# Minibinder variants against a bacterial IS1600 family transposition protein

The target is an IS1600 family transposition protein from bacteria.

Target sequence: MRHDPASGAIVIMLRELKMYGMAQAVAELTAQGAPAFEAAQPILAQLLKAETAEREVRSVAYQLKVARFPVYRKRRLTTLLTAAL

Starting binder: SNPTILVLLLNKRIRKGLAQLLARAAKSKEAMEAVGNIFLNALVKSGDLQLFSLGIEVVEAAAKKVKKGSPPHKRLEKVIKRLKAGKKAAAS

Predicted starting complex, target first:
Amino acid sequence: MRHDPASGAIVIMLRELKMYGMAQAVAELTAQGAPAFEAAQPILAQLLKAETAEREVRSVAYQLKVARFPVYRKRRLTTLLTAAL
Amino acid sequence: SNPTILVLLLNKRIRKGLAQLLARAAKSKEAMEAVGNIFLNALVKSGDLQLFSLGIEVVEAAAKKVKKGSPPHKRLEKVIKRLKAGKKAAAS
């Protein structure tokens, strides 16, 4: 069970994906303890989890639920991606 | 929406890794939708033209890692088009 998703989990996942340069950069920024990077870690974790979870969680039952959304390109930028799903 | 994503995109090694992640995710329609949603949402909510430009560079780098004309390439090209349109709208 993983309940400390901080830099260690991110670095491990990046190394498993053979993204060694990025893994080193994350480890270095984590060691510095910069507050801006600590705030950015959840976004990075979400990206990594989304890539790996979609491969594992996406069962046969969910493959048919991949919804086709129209591309929404108007000035409501904050909803651009959300609408595309 | 969140200036903290800027700290990620200012780092060359993180940009290279993000390009690799996007290229990997693009091979699956479902993974690309999930990863793309998170990436695009963070960039669009920022409204920052520098972040849009850096994000476009990342997705363009990802597109170079996959075969031209392939489904992954087309998925990445759609994201590039959305980001470029968003950048133009944010600049106006």

All structures and effects on binding described here are predicted by a model, not measured in a laboratory.

1. In the starting binder, T4 in helix 1 rests against target A39 and A40, and V35 in helix 3 against target A50 and E51. How does a candidate with T4V and V35A fare? It underperforms in silico, so the starting design stays. The model cannot place it with confidence. Alanine may leave a gap where valine sat, but the effects of the two mutations cannot be separated.

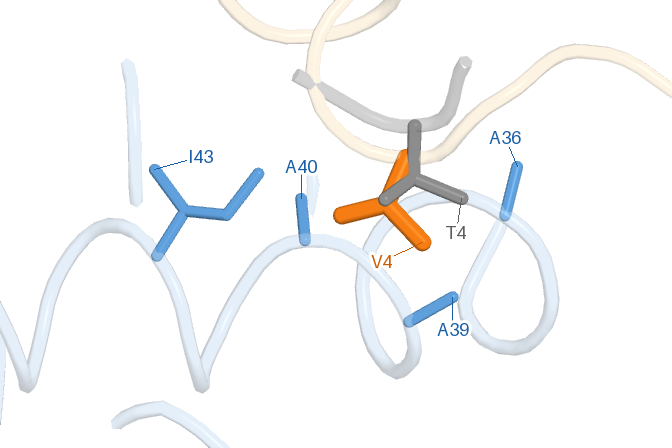
T4V beside target A36, A39, A40 and I43, with the old side chain gray, the new one orange and target residues blue. The close-ups each come from a single predicted structure, whose polar contacts are dashed; some don't hold up in repeat predictions, and the text doesn't count them.

2. Binder Q20 in helix 2 touches target M19, while the terminal S92 has no lasting target contact. What follows from Q20F with S92R? The candidate is less likely to bind, by the model, and is dropped. No reliable binding mode emerges. A rigid ring may suit this spot less well than flexible glutamine, though S92R could contribute.

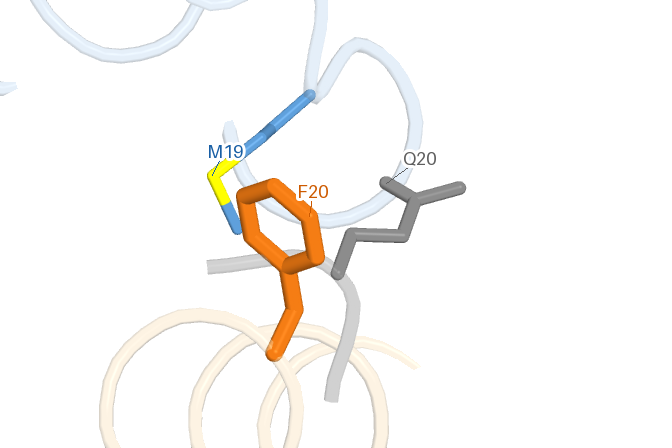
Q20F beside target M19.

3. What happens with L8G and A89G, given that binder L8 in helix 1 lies against target F37 and A40, and A89 in helix 5 has no regular target partner? The candidate underperforms in silico and is set aside. Its placement is uncertain. Glycine removes the leucine's hydrophobic side chain, and its flexibility could loosen either helix.

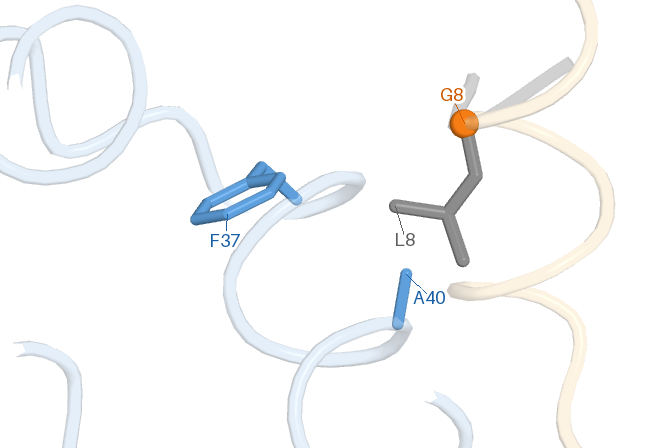
L8G laid onto the earlier pose, with target F37 and A40.

4. Binder T4 meets target A39 and A40, and binder Q20 meets target M19. How do T4F and Q20K change the prediction? Binding becomes far less likely, by the model, and neither is kept. There is no dependable pose to inspect. Phenylalanine may be too large to sit against the two alanines, although the new charge at position 20 may also matter.

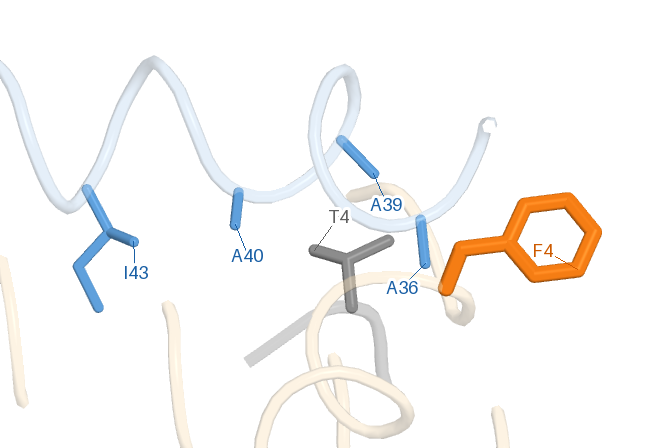
T4F beside target A36, A39, A40 and I43.

5. Binder L21 in helix 2 sits among target M19, L47, L48 and E51, whereas V44 in helix 3 makes no consistent target contact. What do L21R and V44F do? The pair underperforms in silico, leaving the starting design in place. The model settles on no clear arrangement. Burying charged arginine in a largely hydrophobic patch is a plausible cost, but V44F might also disturb the binder's fold.

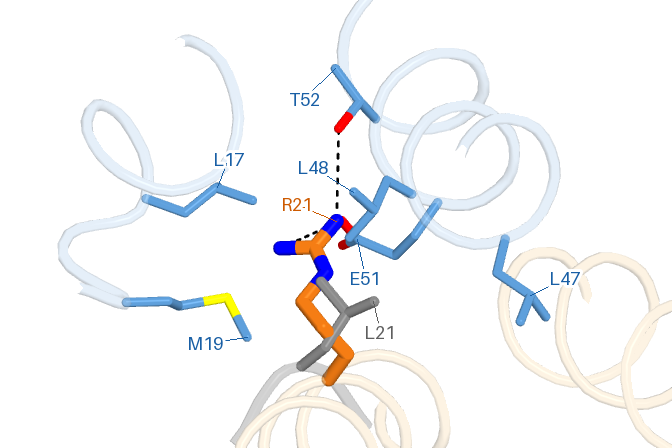
L21R among target L17, M19, L47, L48, E51 and T52.

6. Binder A31 in helix 3 only grazes target E51 and E54. What is the effect of A31K alone? This candidate is far more likely to bind, by the model, and becomes the best design so far. K31 lies against target E51 and hydrogen-bonds to its backbone. Lysine's long chain and terminal amine probably secure a contact beyond alanine's reach. Elsewhere, binder I5 loses touch with target I43, and binder R24 no longer sits close to the like charge of target R55, which may ease repulsion.

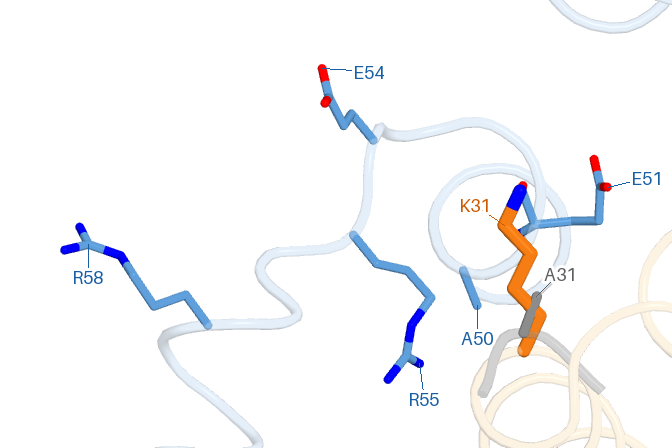
A31K beside target A50, E51, E54, R55 and R58.

7. With K31 in place, binder T4 still touches target A39 and A40, and loop residue G47 has no stable target contact. How does T4P with G47A compare? It outperforms the best design so far in silico, and both mutations are carried forward. P4 keeps the same partners, A47 remains unengaged, and binder A42 now meets target I43. Proline often suits the start of a helix and alanine restricts a loop more than glycine, so either could be steadying the binder.

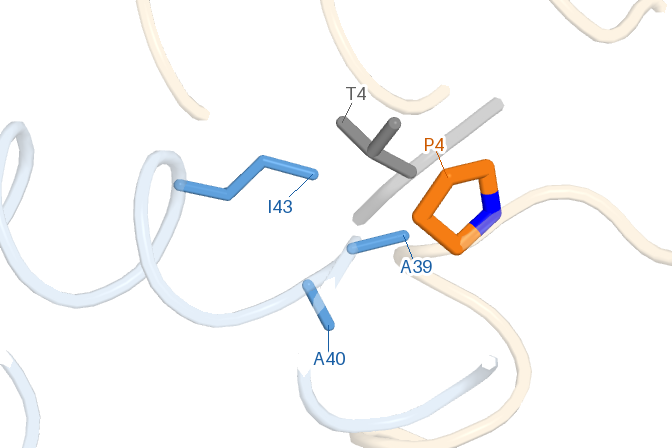
T4P beside target A39, A40 and I43.

8. Binder G17 in helix 2 brushes target M19 and M22, while E30 in helix 3 has no regular target partner. Where do G17P and E30L leave the design? By the model it is far less likely to bind, and both are discarded. P17 contacts target M22 and L30 finds no partner, while binder L8 loses target L44 and binder R13 loses target G21. Proline within a helix breaks backbone hydrogen bonding, making distortion of helix 2 the likelier cause.

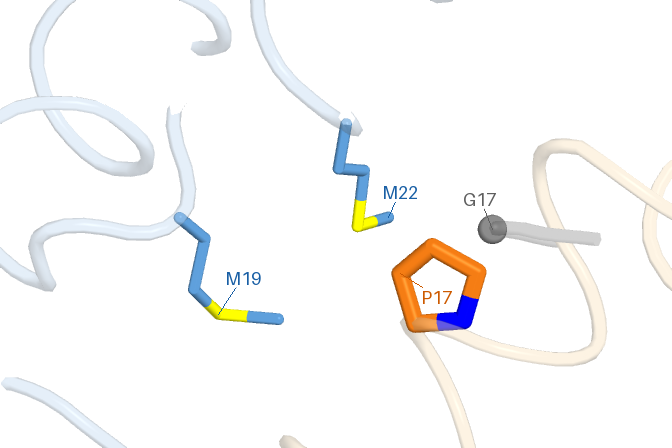
G17P beside target M19 and M22.

9. What does E30R do alone, reversing the charge of a binder residue with no lasting target contact? The candidate performs about the same in silico and is not adopted. R30 lies against target R58, bringing two positive charges together, and binder A25 gains a backbone hydrogen bond to target E51. The added contacts and the repulsion may roughly cancel.

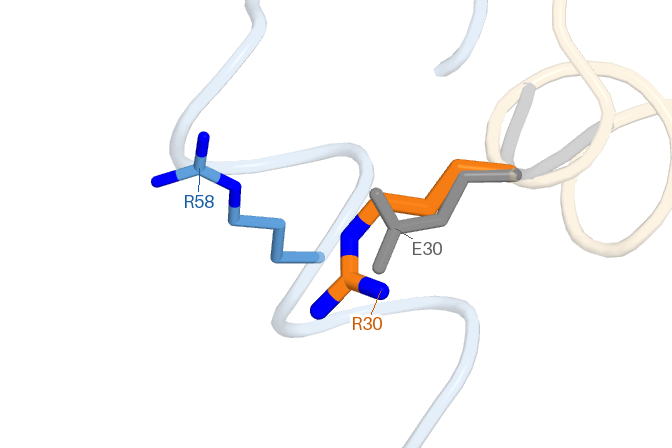
E30R beside target R58, with the old binder laid onto the new pose.

10. In helix 3, binder V35 rests against target A50 and E51, and binder N37 skims target L85. How does a candidate with V35E and N37E do? It is about as likely to bind, by the model, so the design is unchanged. E35 keeps valine's partners, adds target L47 and hydrogen-bonds to the backbone of target E51, but sits near that residue's negative charge. E37 has no steady partner. Binder K31 gains a salt bridge to target E51, while binder V7 loses target A36. Gains and costs seem to balance.

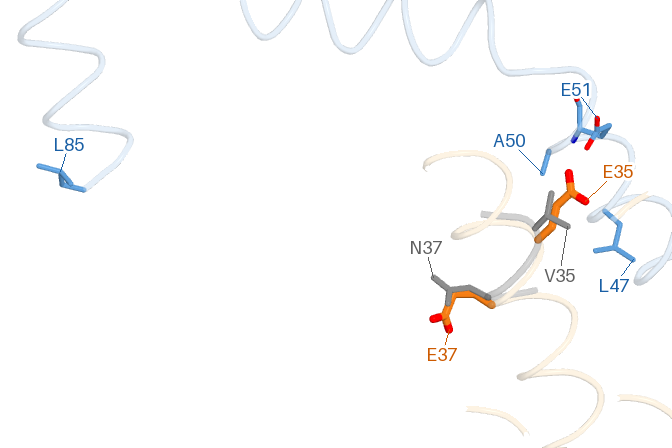
V35E and N37E with target L47, A50, E51 and L85.

11. Binder L21 contacts target M19, L47, L48 and E51, and binder E33 in helix 3 just reaches target L85. What comes of L21I with E33Q? Little changes in silico, and neither is retained. I21 trades target L47 for M22, and Q33 keeps the same faint contact. Isoleucine matches leucine in size and hydrophobicity, which probably lets it do the same job.

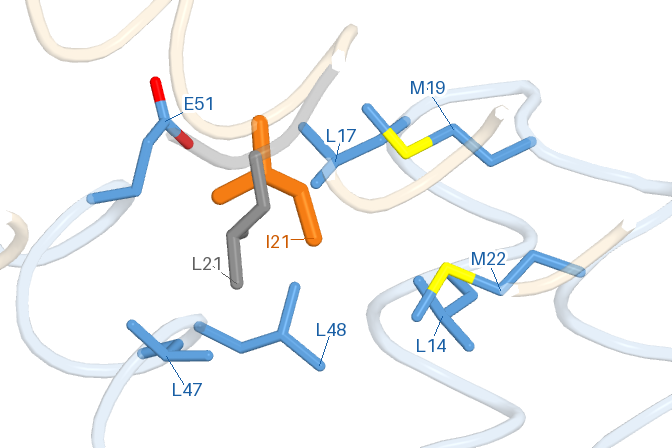
L21I among target L14, L17, M19, M22, L47, L48 and E51.

12. Binder I38 in helix 3 lies against target Q46 and L47, while binder E30 is unengaged. What is predicted for E30Y with I38Y? The candidate underperforms by a wide margin in silico and is dropped. The binder shifts, with Y30 against target A61 and Y38 against target I43. Binder L21 loses target L47, and K31 loses its hold on target E51. Tyrosine may be too bulky at position 38, though Y30 could also pull the binder aside.

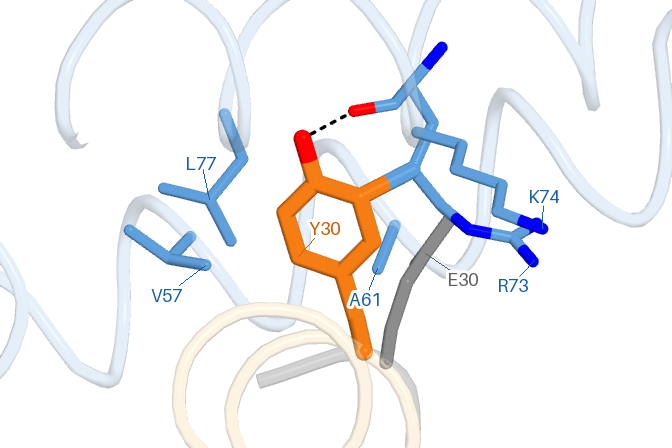
E30Y with target V57, A61, R73, K74 and L77, the old binder laid onto the new pose.

13. Binder N11, in the loop between helices 1 and 2, lightly touches target A25 and L29. How does N11F alone fare? It makes binding far less likely, by the model, and is rejected. No trustworthy pose remains, so contacts cannot explain the result. Asparagine adopts turn shapes that phenylalanine disfavors, so the loop may be strained, or the ring may lack room.

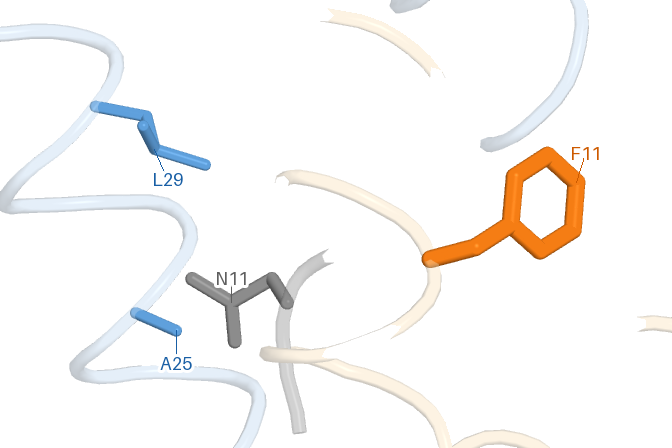
N11F laid onto the earlier pose, with target A25 and L29.

14. Neither binder L22 in helix 2 nor binder L51 in helix 4 consistently touches the target. What results from L22F with L51A? The candidate is more likely to bind, by the model, and becomes the best design so far. Neither new residue engages the target, but binder F39 now meets target L47. Enlarging one side chain and shrinking another may repack the binder's helices, although neither mutation can be credited alone.

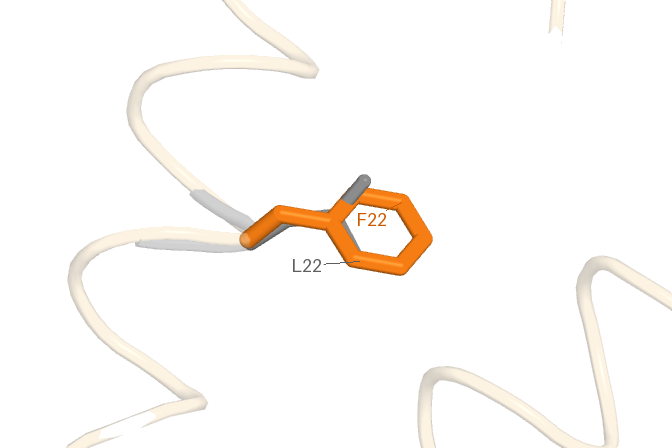
L22F, with the old binder laid onto the new pose and no target residue near enough to draw.

15. Binder R24 in helix 2 now lies against target E51 and forms a salt bridge with it, while binder V35 touches target A50 and E51. What do R24N and V35K bring? Together they underperform in silico and are not kept. N24 only grazes target M19. K35 contacts target E51, takes over the salt bridge and hydrogen-bonds to the backbone of target L47. However, binder K31 loses target E51 and binder F39 loses target L47, suggesting that the new bonds do not repay those displaced.

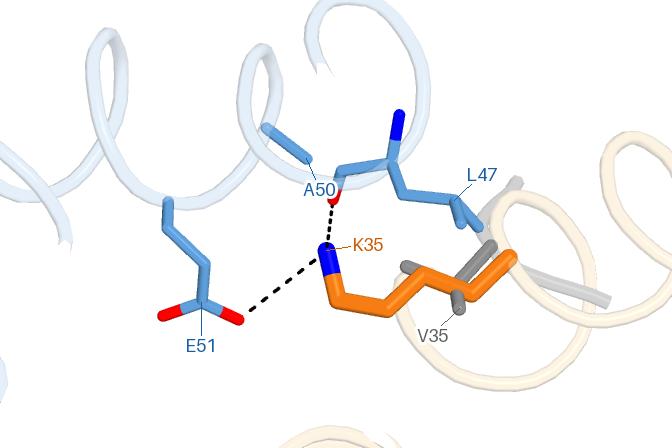
V35K beside target L47, A50 and E51.

16. Binder E30 and L40, both in helix 3, lack regular target partners. How does the model treat E30F with L40F? Binding is about as likely as before, by the model, and the best design so far stands. Neither phenylalanine makes a lasting target contact, so the added hydrophobic surface probably goes unused.

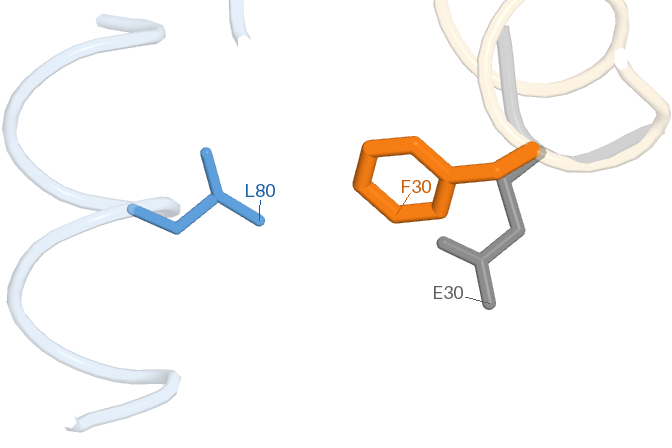
E30F with target L80, the old binder laid onto the new pose.

17. In helix 2, binder R13 touches target G21 and A25 and forms a salt bridge with target E28, while binder L18 meets target M22. What happens with R13K and L18P? The candidate underperforms heavily in silico and is discarded. K13 keeps target A25 and the salt bridge but loses G21, and P18 still touches target M22. The pose moves: binder I14 leaves target M22 for L29 and F37, binder V7 loses target F37, and binder L8 loses target L44. Proline probably distorts helix 2, though R13K may share the cost.

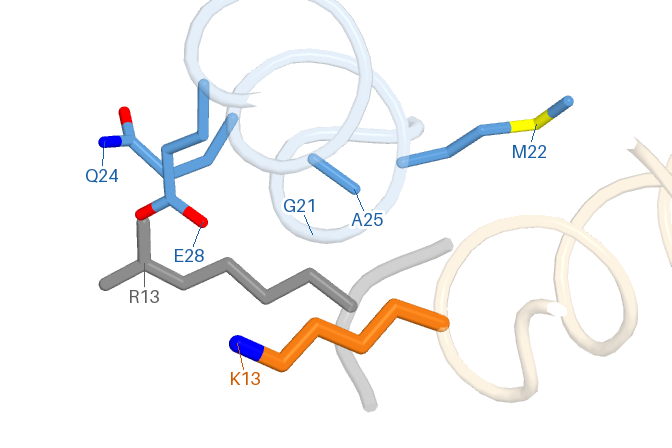
R13K beside target G21, M22, Q24, A25 and E28.

The best design overall is candidate 14, which carries T4P, L22F, A31K, G47A and L51A. It is far more likely to bind than the starting design, by the model, and its interface is predicted with confidence.

Final binder: SNPPILVLLLNKRIRKGLAQLFARAAKSKEKMEAVGNIFLNALVKSADLQAFSLGIEVVEAAAKKVKKGSPPHKRLEKVIKRLKAGKKAAAS

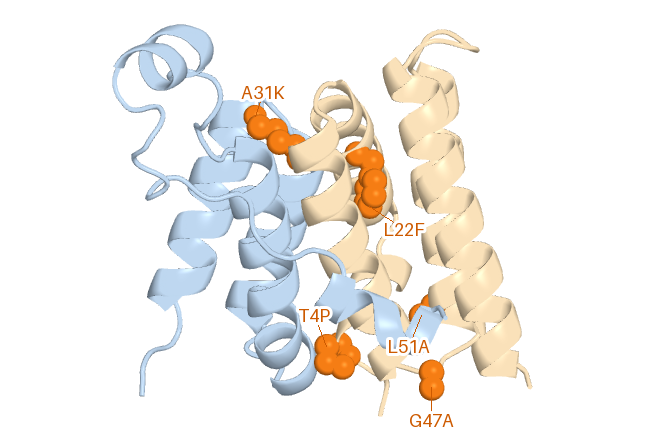
The whole final complex, with the target pale blue, the binder pale orange and side chains that differ from the start as orange spheres.

The predictions favor a binder that covers this target's hydrophobic helical surface with mostly aliphatic side chains. In helix 1, binder P4, I5, V7 and L8 cover target A36, F37, A39, A40, I43 and L44. In helix 2, binder I14 and L18 meet target M22, Q20 meets target M19, and leucine or isoleucine suits position 21, near target M19 and L48. In helix 3, binder V35, I38, F39 and A42 line the target stretch from I43 to E51.

Around that surface, the predictions favor long, positive side chains: binder R13 at target E28, and binder R24 and K31 at target E51. Lysine at position 31, which bonds to the target backbone, has the clearest support because it is tested alone. Binder position 30 tolerates arginine or phenylalanine without predicted gain.

The predictions disfavor phenylalanine at binder position 11. With less certainty, because these mutations come in pairs, they also argue against proline within helix 2, large rings at positions 4 and 38, glycine at 8, arginine at 21, phenylalanine or lysine at 20, and changes that pull K31 away from target E51.